Sequence changes in an antibody Fv against a two-component system regulatory protein from Pseudoalteromonas tunicata

The target is a two-component system regulatory protein from the bacterium Pseudoalteromonas tunicata, and the sequence used here may be one domain of it. The binder is an antibody Fv, made of a heavy and a light variable domain. The prefixes H: and L: mark heavy-chain and light-chain residues, and residues without a prefix belong to the target. Numbering runs sequentially along each chain. All structures and outcomes in this section are computed, scored at the interface by a structure prediction model, and no experiment has confirmed them.

Target sequence: MIKINEVRYIAAIGNYSRIYFSTHSPMNYSSLQKIEQRFDATQFFRINRQQLVNLHYVTAIESWITGGFKITLTCGTELEVSRRQTNHFKQLLNL

Starting design: VH: QVQLVQSGAEVKKPGSSVKVSCKASGGKLRKFILSWVRQAPGQGLEWMGGIKIILGTTNYAQKFQGRVTITADESSAYMELSSLRSEDTAVYYCATTDLFRPPGGFDYWGQGTLVTVSS VL: DIQMTQSPSTLSASVGDRVTITCRASQNIKKGLAWYQQKPGKAPNLLIYKASSLRTGVPSRFSGSGSGTEFTLTISSLQPDDLATYYCQQSVDYITFGQGTKVEVK

A model of the two together, with the target as the first chain:
Amino acid sequence: MIKINEVRYIAAIGNYSRIYFSTHSPMNYSSLQKIEQRFDATQFFRINRQQLVNLHYVTAIESWITGGFKITLTCGTELEVSRRQTNHFKQLLNL
Amino acid sequence: QVQLVQSGAEVKKPGSSVKVSCKASGGKLRKFILSWVRQAPGQGLEWMGGIKIILGTTNYAQKFQGRVTITADESSAYMELSSLRSEDTAVYYCATTDLFRPPGGFDYWGQGTLVTVSS
Amino acid sequence: DIQMTQSPSTLSASVGDRVTITCRASQNIKKGLAWYQQKPGKAPNLLIYKASSLRTGVPSRFSGSGSGTEFTLTISSLQPDDLATYYCQQSVDYITFGQGTKVEVK
Repeated sequence: MIKINEVRYIAAIGNYSRIYFSTHSPMNYSSLQKIEQRFDATQFFRINRQQLVNLHYVTAIESWITGGFKITLTCGTELEVSRRQTNHFKQLLNL
Repeated sequence: QVQLVQSGAEVKKPGSSVKVSCKASGGKLRKFILSWVRQAPGQGLEWMGGIKIILGTTNYAQKFQGRVTITADESSAYMELSSLRSEDTAVYYCATTDLFRPPGGFDYWGQGTLVTVSS
Repeated sequence: DIQMTQSPSTLSASVGDRVTITCRASQNIKKGLAWYQQKPGKAPNLLIYKASSLRTGVPSRFSGSGSGTEFTLTISSLQPDDLATYYCQQSVDYITFGQGTKVEVK
């Protein structure tokens, strides 16, 4: 049973996923794509092929001159929005 | 850089609601994460919740879940606390950090709003 | 919830003294800690973020250290302007503050 509101981000590991909470990161036997279909799209955003982020835990967003983004989560974890996802992310920010 | 100006002191009866405003002067709130932090007389600081204004996402402390609502527009944020009790007597601060800079603490604070709950 | 415990609750020191305030987190918060100064009748003022980064404009006599669960704020030579209450704050899991440390003149 996953407490969805406590999830910070999810990363693909082969055909499985690793779910990151504040202090622990258990494995989940579902693929990232399958998890993405279950989770609320207004709360979770796919930032690249390997990672899905809970927007409630974003604390910083830094843009690169070349148009990409770096995001920082509450625990200090830094993740990158891929170039493929950059336009979707800009639209989310109403940029 | 930005100044946060809060609404004036309020006296409320138990069971009522209060809505405190926080207005940006010299800028807009869009780039901020804005939080509400209260301090009862002689007591410490207590975070109530916050909003990432550009995303519209809110987080609330569990203690206040169901009683607090935080909203915002381009230049102002609001905190509404319902079902007031005498224990809610406190100074209420708005405080911000910039979402588009590397993470830090609360850089800007409003002057505080005293809310007194008494019969 | 992550509880933050400060010590001491009250500290008496003379101008010029080295002052150390500690903050303990109930869980590992890495470097997700900030320190604030608050004078009576005023809003808190950010001193230190990310455990050890000094906010621009804060005097260099203030420093922060620590990681994980144990953190310290140090004032290398206490000045009259430093008489205040100090709070630590974690931001790793929501936000919680320590209970505060009041620094008084001996």

In the starting model, the heavy chain covers most of the site. From CDR-H1, H:Arg30 hydrogen-bonds to the backbone of Leu93 and Asn94, and H:Ile33 rests against Thr59. In CDR-H2, H:Ile54 and H:Leu55 meet the greasy pair Leu92 and Leu93, while H:Lys52, H:Thr57, H:Thr58 and H:Asn59 gather around His56. CDR-H3 lies along the strand from Thr59 to Glu62 through H:Leu99, H:Phe100, H:Pro102 and H:Pro103. The light chain contributes CDR-L3, where the backbone of L:Val92 hydrogen-bonds to Thr74 and L:Asp93 forms a salt bridge with Arg8. This design is the first lead.

The first variant carries L:Val92 to Phe, in CDR-L3. The complex between the target and the L:Val92 to Phe variant is predicted to bind more tightly than the current lead. The valine offers only its backbone hydrogen bond to Thr74. The phenylalanine pairs backbone to backbone with Cys75 instead, and its ring also packs against that residue. The larger hydrophobic surface probably helps, although H:Asn59 loses its packing on His56. The mutation is carried forward.

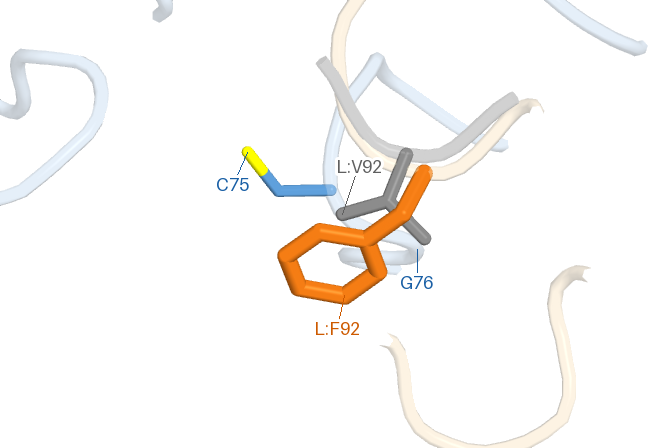
Close-up of L:Val92 to Phe near target residues Cys75 and Gly76, with the old side chain in gray, the new one in orange and the target in blue. These views use one predicted model apiece and draw its polar contacts as dashes; the description keeps to bonds found in a majority of the models.

Consider H:Thr57 to Leu, in CDR-H2. Relative to the current lead, the predicted affinity of this binder for the target is raised. Both side chains pack on Leu55 and His56, but leucine is larger and wholly nonpolar, which likely suits these neighbours better. Nearby, H:Lys52 now hydrogen-bonds to the backbone of Val58 rather than packing on that residue. H:Leu57 joins L:Phe92 in the current lead.

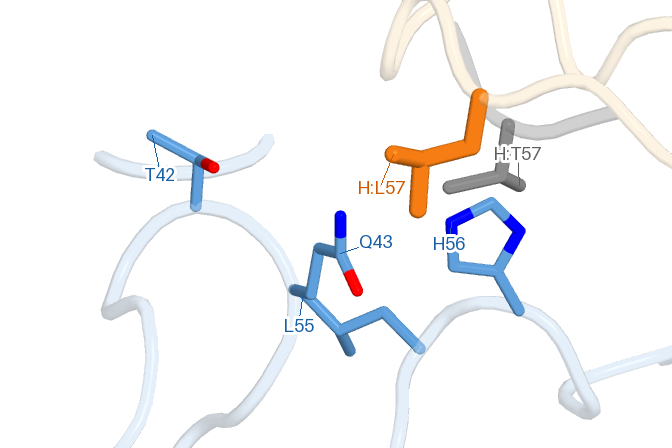
Close-up of H:Thr57 to Leu beside target residues Thr42, Gln43, Leu55 and His56.

Another variant combines H:Arg101 to Trp, in CDR-H3, with L:Tyr94 to Ile, in CDR-L3. Following these two mutations, the binder is predicted to bind the target more weakly. H:Arg101 only grazes Ala60, Ile61 and Glu62, and the tryptophan finds no steady contact at all. L:Tyr94 packs on Tyr57, and the isoleucine gives that up. H:Pro102 also loses Glu62, and H:Pro103 loses Thr72. The weaker CDR-H3 contact is a plausible cause, but the pair cannot be separated here. The current lead stands.

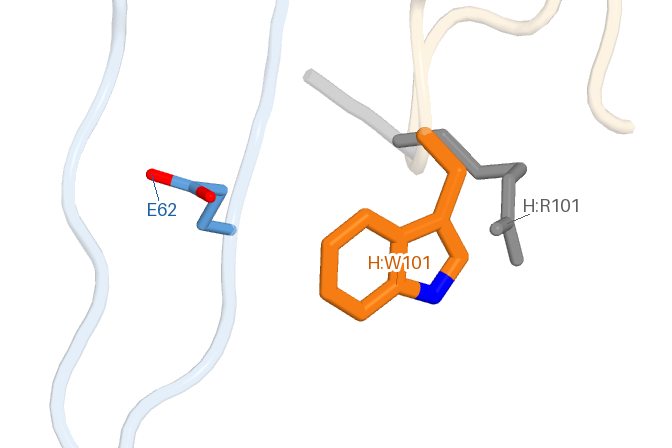
Close-up of H:Arg101 to Trp near target residue Glu62.

The next variant makes a single change in CDR-H2, H:Thr58 to Ala. Provided this mutation is present, the binder's hold on the target is expected to stay about the same. Residue 58 reaches His56 through a backbone hydrogen bond, and alanine keeps it. The threonine side chain therefore appears to add little. The mutation is not adopted.

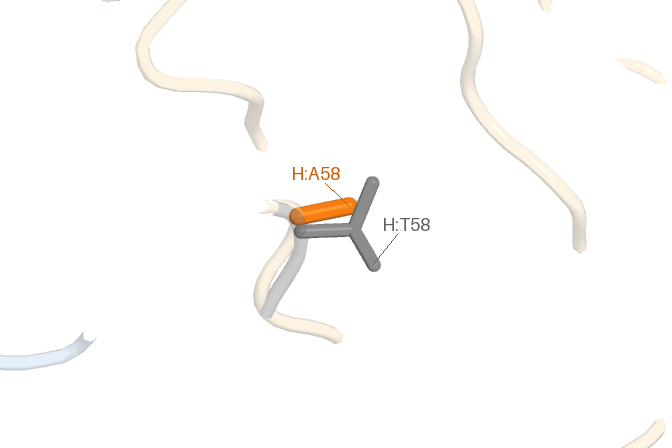
Close-up of H:Thr58 to Ala, with no target residue close enough to be drawn.

Two heavy-chain mutations come together in the following variant: H:Leu57 to Ile in CDR-H2 and H:Pro102 to Val in CDR-H3. Swap them in and the binder ends up, by prediction, a far weaker one. H:Ile57 still packs on Leu55 and His56, as the leucine does, whereas H:Val102 loses the proline's contact with Glu62. New contacts from H:Lys52 to Val58 and from H:Asn59 to His56 do not make up the difference. The lost contact at position 102 is the more visible change, yet the contacts alone hardly account for so large a drop, and neither mutation can be singled out. The lead remains as it was.

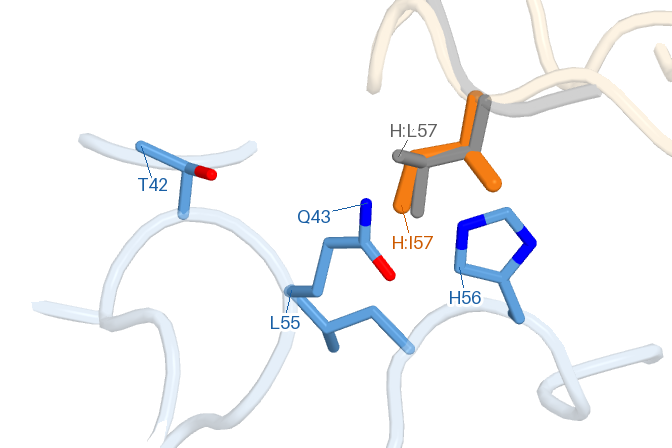
Close-up of H:Leu57 to Ile beside target residues Thr42, Gln43, Leu55 and His56.

In CDR-H1, the mutation H:Arg30 to Lys retains the positive charge. Introducing it into the binder leaves its predicted affinity for the target about unchanged. The arginine side chain hydrogen-bonds to the backbone of Leu93 and Asn94, while the lysine merely brushes Asn94. H:Asn59 gains a hydrogen bond to His56, which may offset part of the loss, though the contacts do not settle the matter. Arginine stays in the lead.

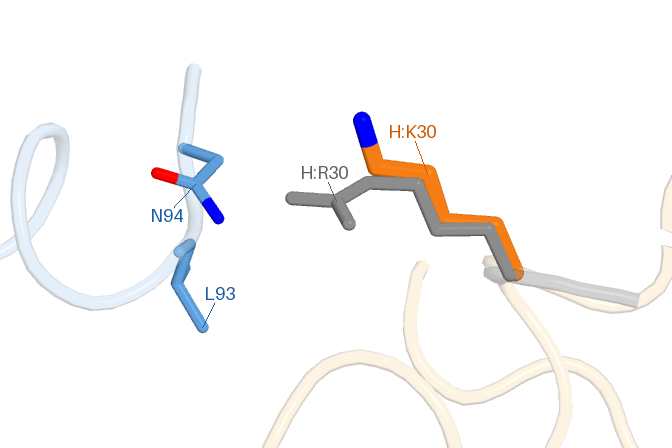
Close-up of H:Arg30 to Lys near target residues Leu93 and Asn94.

At the centre of CDR-H2, H:Lys52 to Ser replaces a long side chain with a short polar one. The complex between the target and this variant is predicted to bind less tightly than the current lead. The lysine packs on His56 and hydrogen-bonds to the backbone of His56 and Val58, but the serine holds no steady contact. H:Asn59 does pick up a hydrogen bond to the backbone of His56. Serine is probably too small to fill the space, and the lysine is kept.

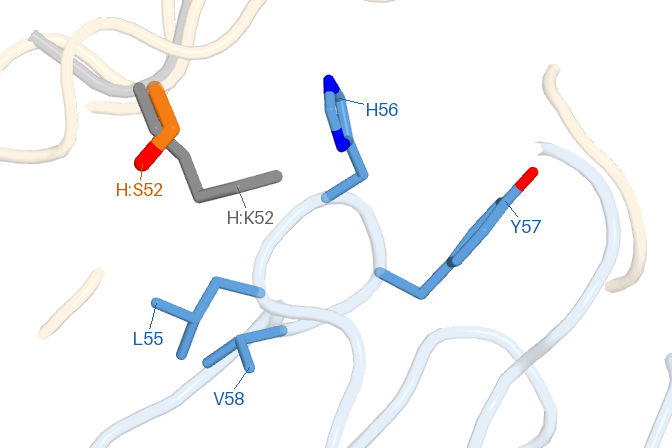
Close-up of H:Lys52 to Ser among target residues Leu55, His56, Tyr57 and Val58.

Consider L:Tyr94 to Leu, in CDR-L3. Relative to the current lead, the modelled affinity of this binder is neither raised nor lowered to any clear extent. The tyrosine packs on Tyr57 and the leucine has no steady target contact, so that aromatic contact seems to be worth little. The lead keeps its tyrosine.

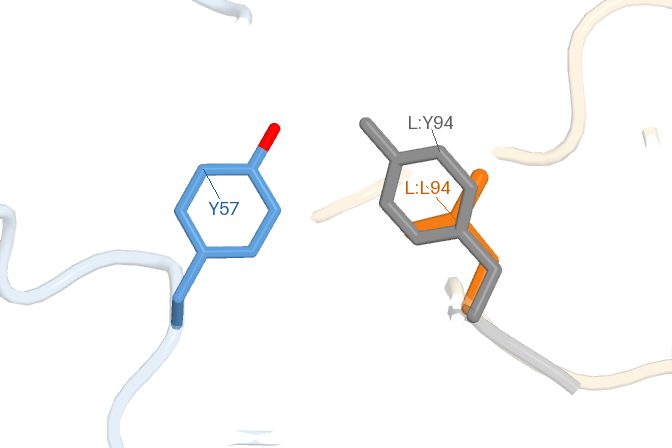
Close-up of L:Tyr94 to Leu near target residue Tyr57.

In CDR-H3, H:Phe100 to Gly removes an entire aromatic side chain. Following this mutation, the binder is predicted to bind the target more weakly. The phenylalanine packs on Ile61 and Leu93, whereas the glycine only skims Ile61 and Glu62. Extra contacts from H:Lys52 to Val58 and H:Asn59 to His56 do not rescue the variant. The loss of hydrophobic surface beside two greasy residues is the likely reason. The phenylalanine stays.

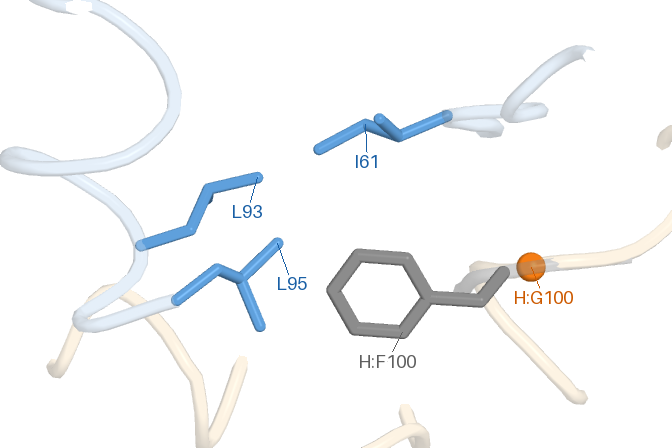
Close-up of H:Phe100 to Gly near target residues Ile61, Leu93 and Leu95.

A further pair joins H:Ile54 to Asn, in CDR-H2, with H:Pro102 to Ala, in CDR-H3. Provided both are present, the binder's hold on the target is predicted to loosen greatly. H:Asn54 still packs on Leu93 and hydrogen-bonds to the backbone of Leu92, but H:Ala102 loses Glu62, which the proline had touched. The whole pose also shifts: H:Arg30 drops its hydrogen bonds to Leu93 and Asn94, and H:Ile33 leaves Thr59. H:Leu55 and H:Phe100 find new partners, in Leu55 and in Glu62 and Phe69 respectively. A polar side chain facing Leu93 is a plausible contributor, but the two mutations remain entangled. The lead is unchanged.

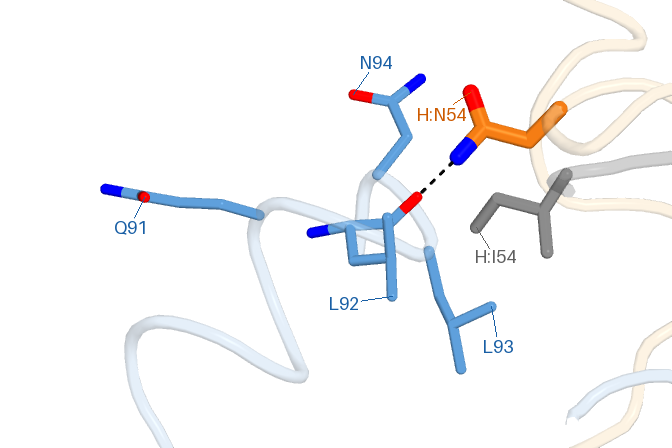
Close-up of H:Ile54 to Asn near target residues Gln91, Leu92, Leu93 and Asn94.

The light-chain mutation L:Asp93 to Glu, in CDR-L3, lengthens an acidic side chain. Swap it in and the binder is expected to end up binding much like the current lead. Aspartate and glutamate both form the salt bridge with Arg8, so the retained negative charge fits the flat result. Aspartate remains.

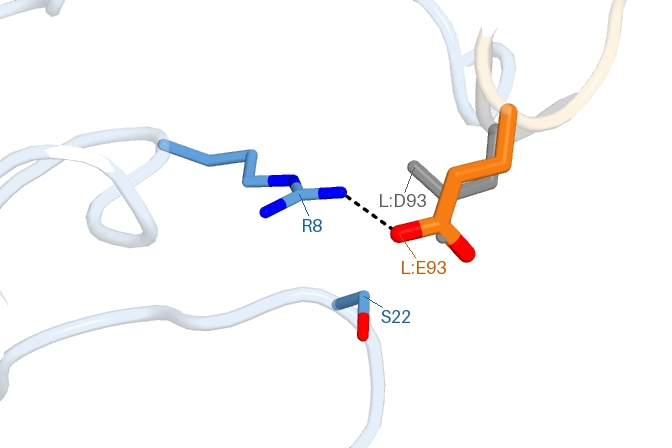
Close-up of L:Asp93 to Glu near target residues Arg8 and Ser22.

The next variant pairs H:Lys52 to Ile, in CDR-H2, with L:Tyr94 to Ile, in CDR-L3. Introducing both into the binder increases its predicted affinity for the target. The isoleucine at H:52 gives up the lysine's hydrogen bonds to the backbone of His56 and Val58 but keeps the packing on His56, which serine at this position does not. H:Asn59 gains a hydrogen bond to the backbone of His56. L:Ile94 loses Tyr57, and H:Leu99 loses Thr59. Hydrophobic packing at H:52 may drive the gain, since removing the tyrosine contact with leucine has little effect, but this pair is not tested apart. Both mutations enter the lead.

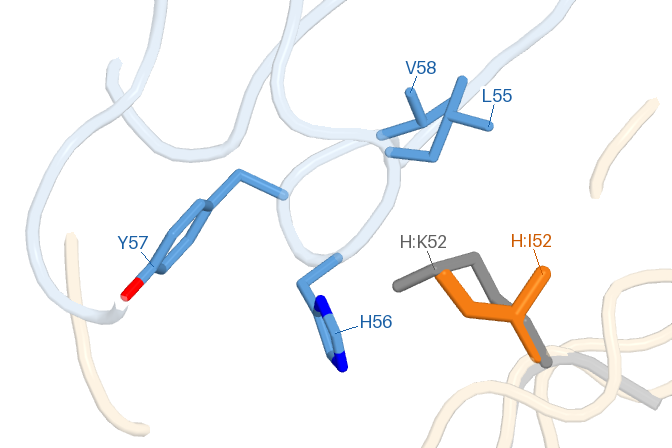
Close-up of H:Lys52 to Ile among target residues Leu55, His56, Tyr57 and Val58.

Two conservative changes follow: H:Ile53 to Val in CDR-H2 and L:Ser53 to Thr in CDR-L2. The complex between the target and this variant is predicted to bind about as tightly as the current lead. None of the four side chains, old or new, has a steady target contact, which is consistent with the small effect. Neither mutation is retained.

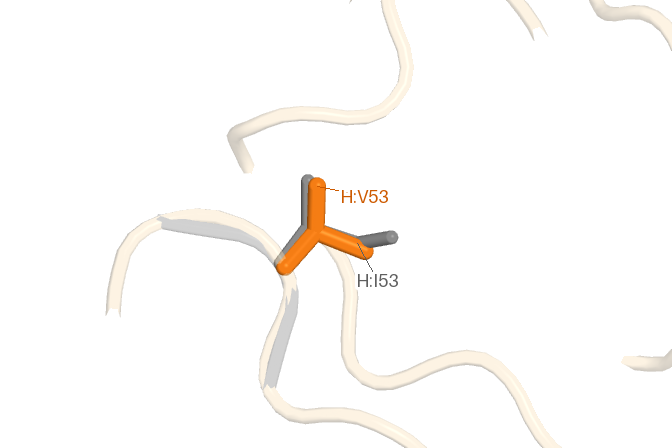
Close-up of H:Ile53 to Val, with no target residue close enough to be drawn.

Consider H:Thr58 to Ala once more, now in the updated lead. Relative to that lead, the predicted affinity is again neither raised nor lowered appreciably. Here the threonine only skims His56, while the alanine makes a backbone hydrogen bond to it. Even so, the recovered bond brings no clear benefit, and the threonine stays.

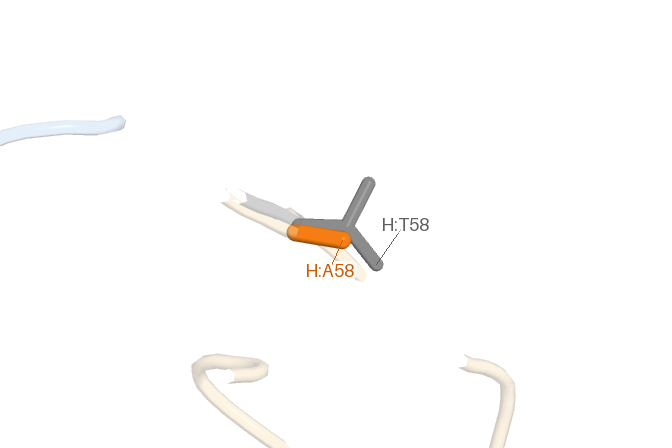
Close-up of H:Thr58 to Ala in the updated lead, with no target residue close enough to be drawn.

Another variant carries H:Ile54 to Val, in CDR-H2, and H:Asp107 to Glu, in CDR-H3. Following these mutations, the binder is predicted to bind the target about as strongly as before. Valine, like isoleucine, packs on Leu93, and residue 107 has no steady contact in either form. Similar hydrophobic character at H:54 probably explains the result. The lead is not altered.

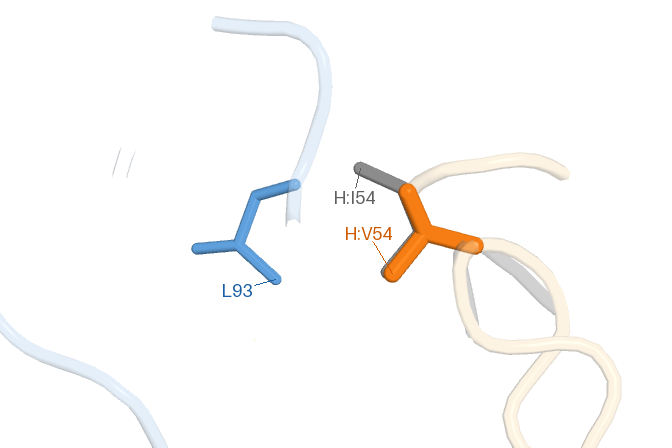
Close-up of H:Ile54 to Val near target residue Leu93.

In CDR-L1, L:Gly32 to Ala adds a single methyl group. Provided it is present, the binder's hold on the target is expected to stay about the same. Neither residue has a steady target contact, so a small change here has little to act on. Glycine is kept.

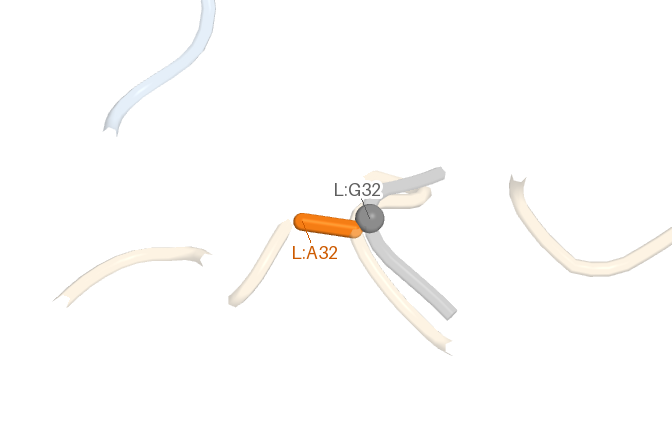
Close-up of L:Gly32 to Ala, with no target residue close enough to be drawn.

The last variant tests H:Ile54 to Val alone. Swap it in and the binder again ends up, by prediction, binding much like the current lead. The valine preserves the packing on Leu93, which suggests that the slightly smaller hydrophobic side chain serves about as well. The isoleucine remains.

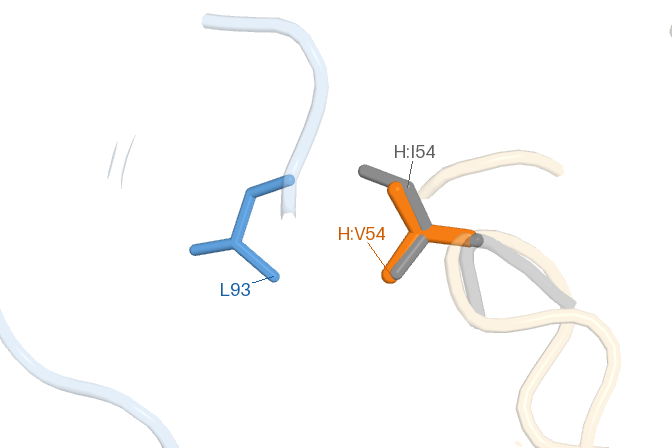
Close-up of H:Ile54 to Val as a single mutation near target residue Leu93.

The overall best design is therefore the lead carrying L:Val92 to Phe, H:Thr57 to Leu, H:Lys52 to Ile and L:Tyr94 to Ile. It is predicted to bind far better than the starting design, and the model is confident in its interface.

Final design: VH: QVQLVQSGAEVKKPGSSVKVSCKASGGKLRKFILSWVRQAPGQGLEWMGGIIIILGLTNYAQKFQGRVTITADESSAYMELSSLRSEDTAVYYCATTDLFRPPGGFDYWGQGTLVTVSS VL: DIQMTQSPSTLSASVGDRVTITCRASQNIKKGLAWYQQKPGKAPNLLIYKASSLRTGVPSRFSGSGSGTEFTLTISSLQPDDLATYYCQQSFDIITFGQGTKVEVK

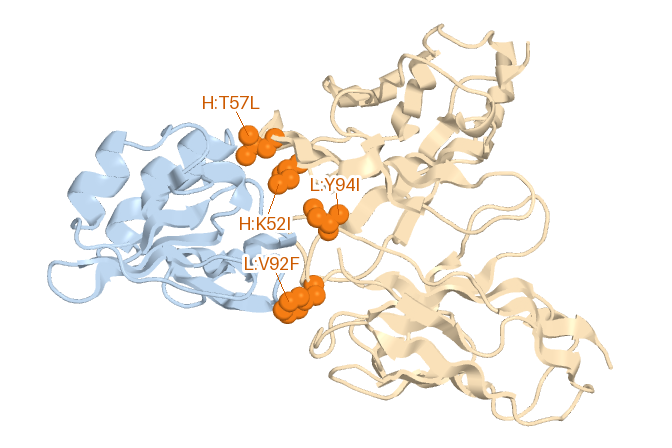
The whole final complex, with the target in pale blue, the binder in pale orange and the side chains that differ from the starting design as orange spheres.

Taken together, the predictions favor a binder that sets hydrophobic side chains against a largely greasy surface and adds a few well-placed polar contacts. Around Leu55 and His56, CDR-H2 does well with leucine at H:57. At H:52 it needs a side chain large enough to pack on His56: serine is too small, and isoleucine appears to suit, although its gain is seen only together with L:Tyr94 to Ile. Against Leu93, position H:54 accepts isoleucine or valine. Asparagine there is best avoided, with the reservation that it is tried only alongside a change at H:102.

Along the strand at Ile61, the predictions favor keeping the aromatic ring of H:Phe100. H:Pro102, which touches Glu62, also looks worth keeping, because both variants that replace it fall far behind, though each carries a second mutation. On the light chain, a phenylalanine at L:92 suits Cys75, and an acidic residue at L:93, whether aspartate or glutamate, answers the positive charge of Arg8. L:94 tolerates the loss of its tyrosine.

Some contacts matter less than they appear to. Lysine can replace H:Arg30 with little predicted cost despite losing hydrogen bonds, and the side chain of H:Thr58 seems dispensable. Small changes at positions without steady target contact, such as H:53 and L:32, bring no clear gain. The predictions thus favor spending mutations where a side chain can bury hydrophobic surface against the target, and avoiding those that shrink such a side chain to almost nothing.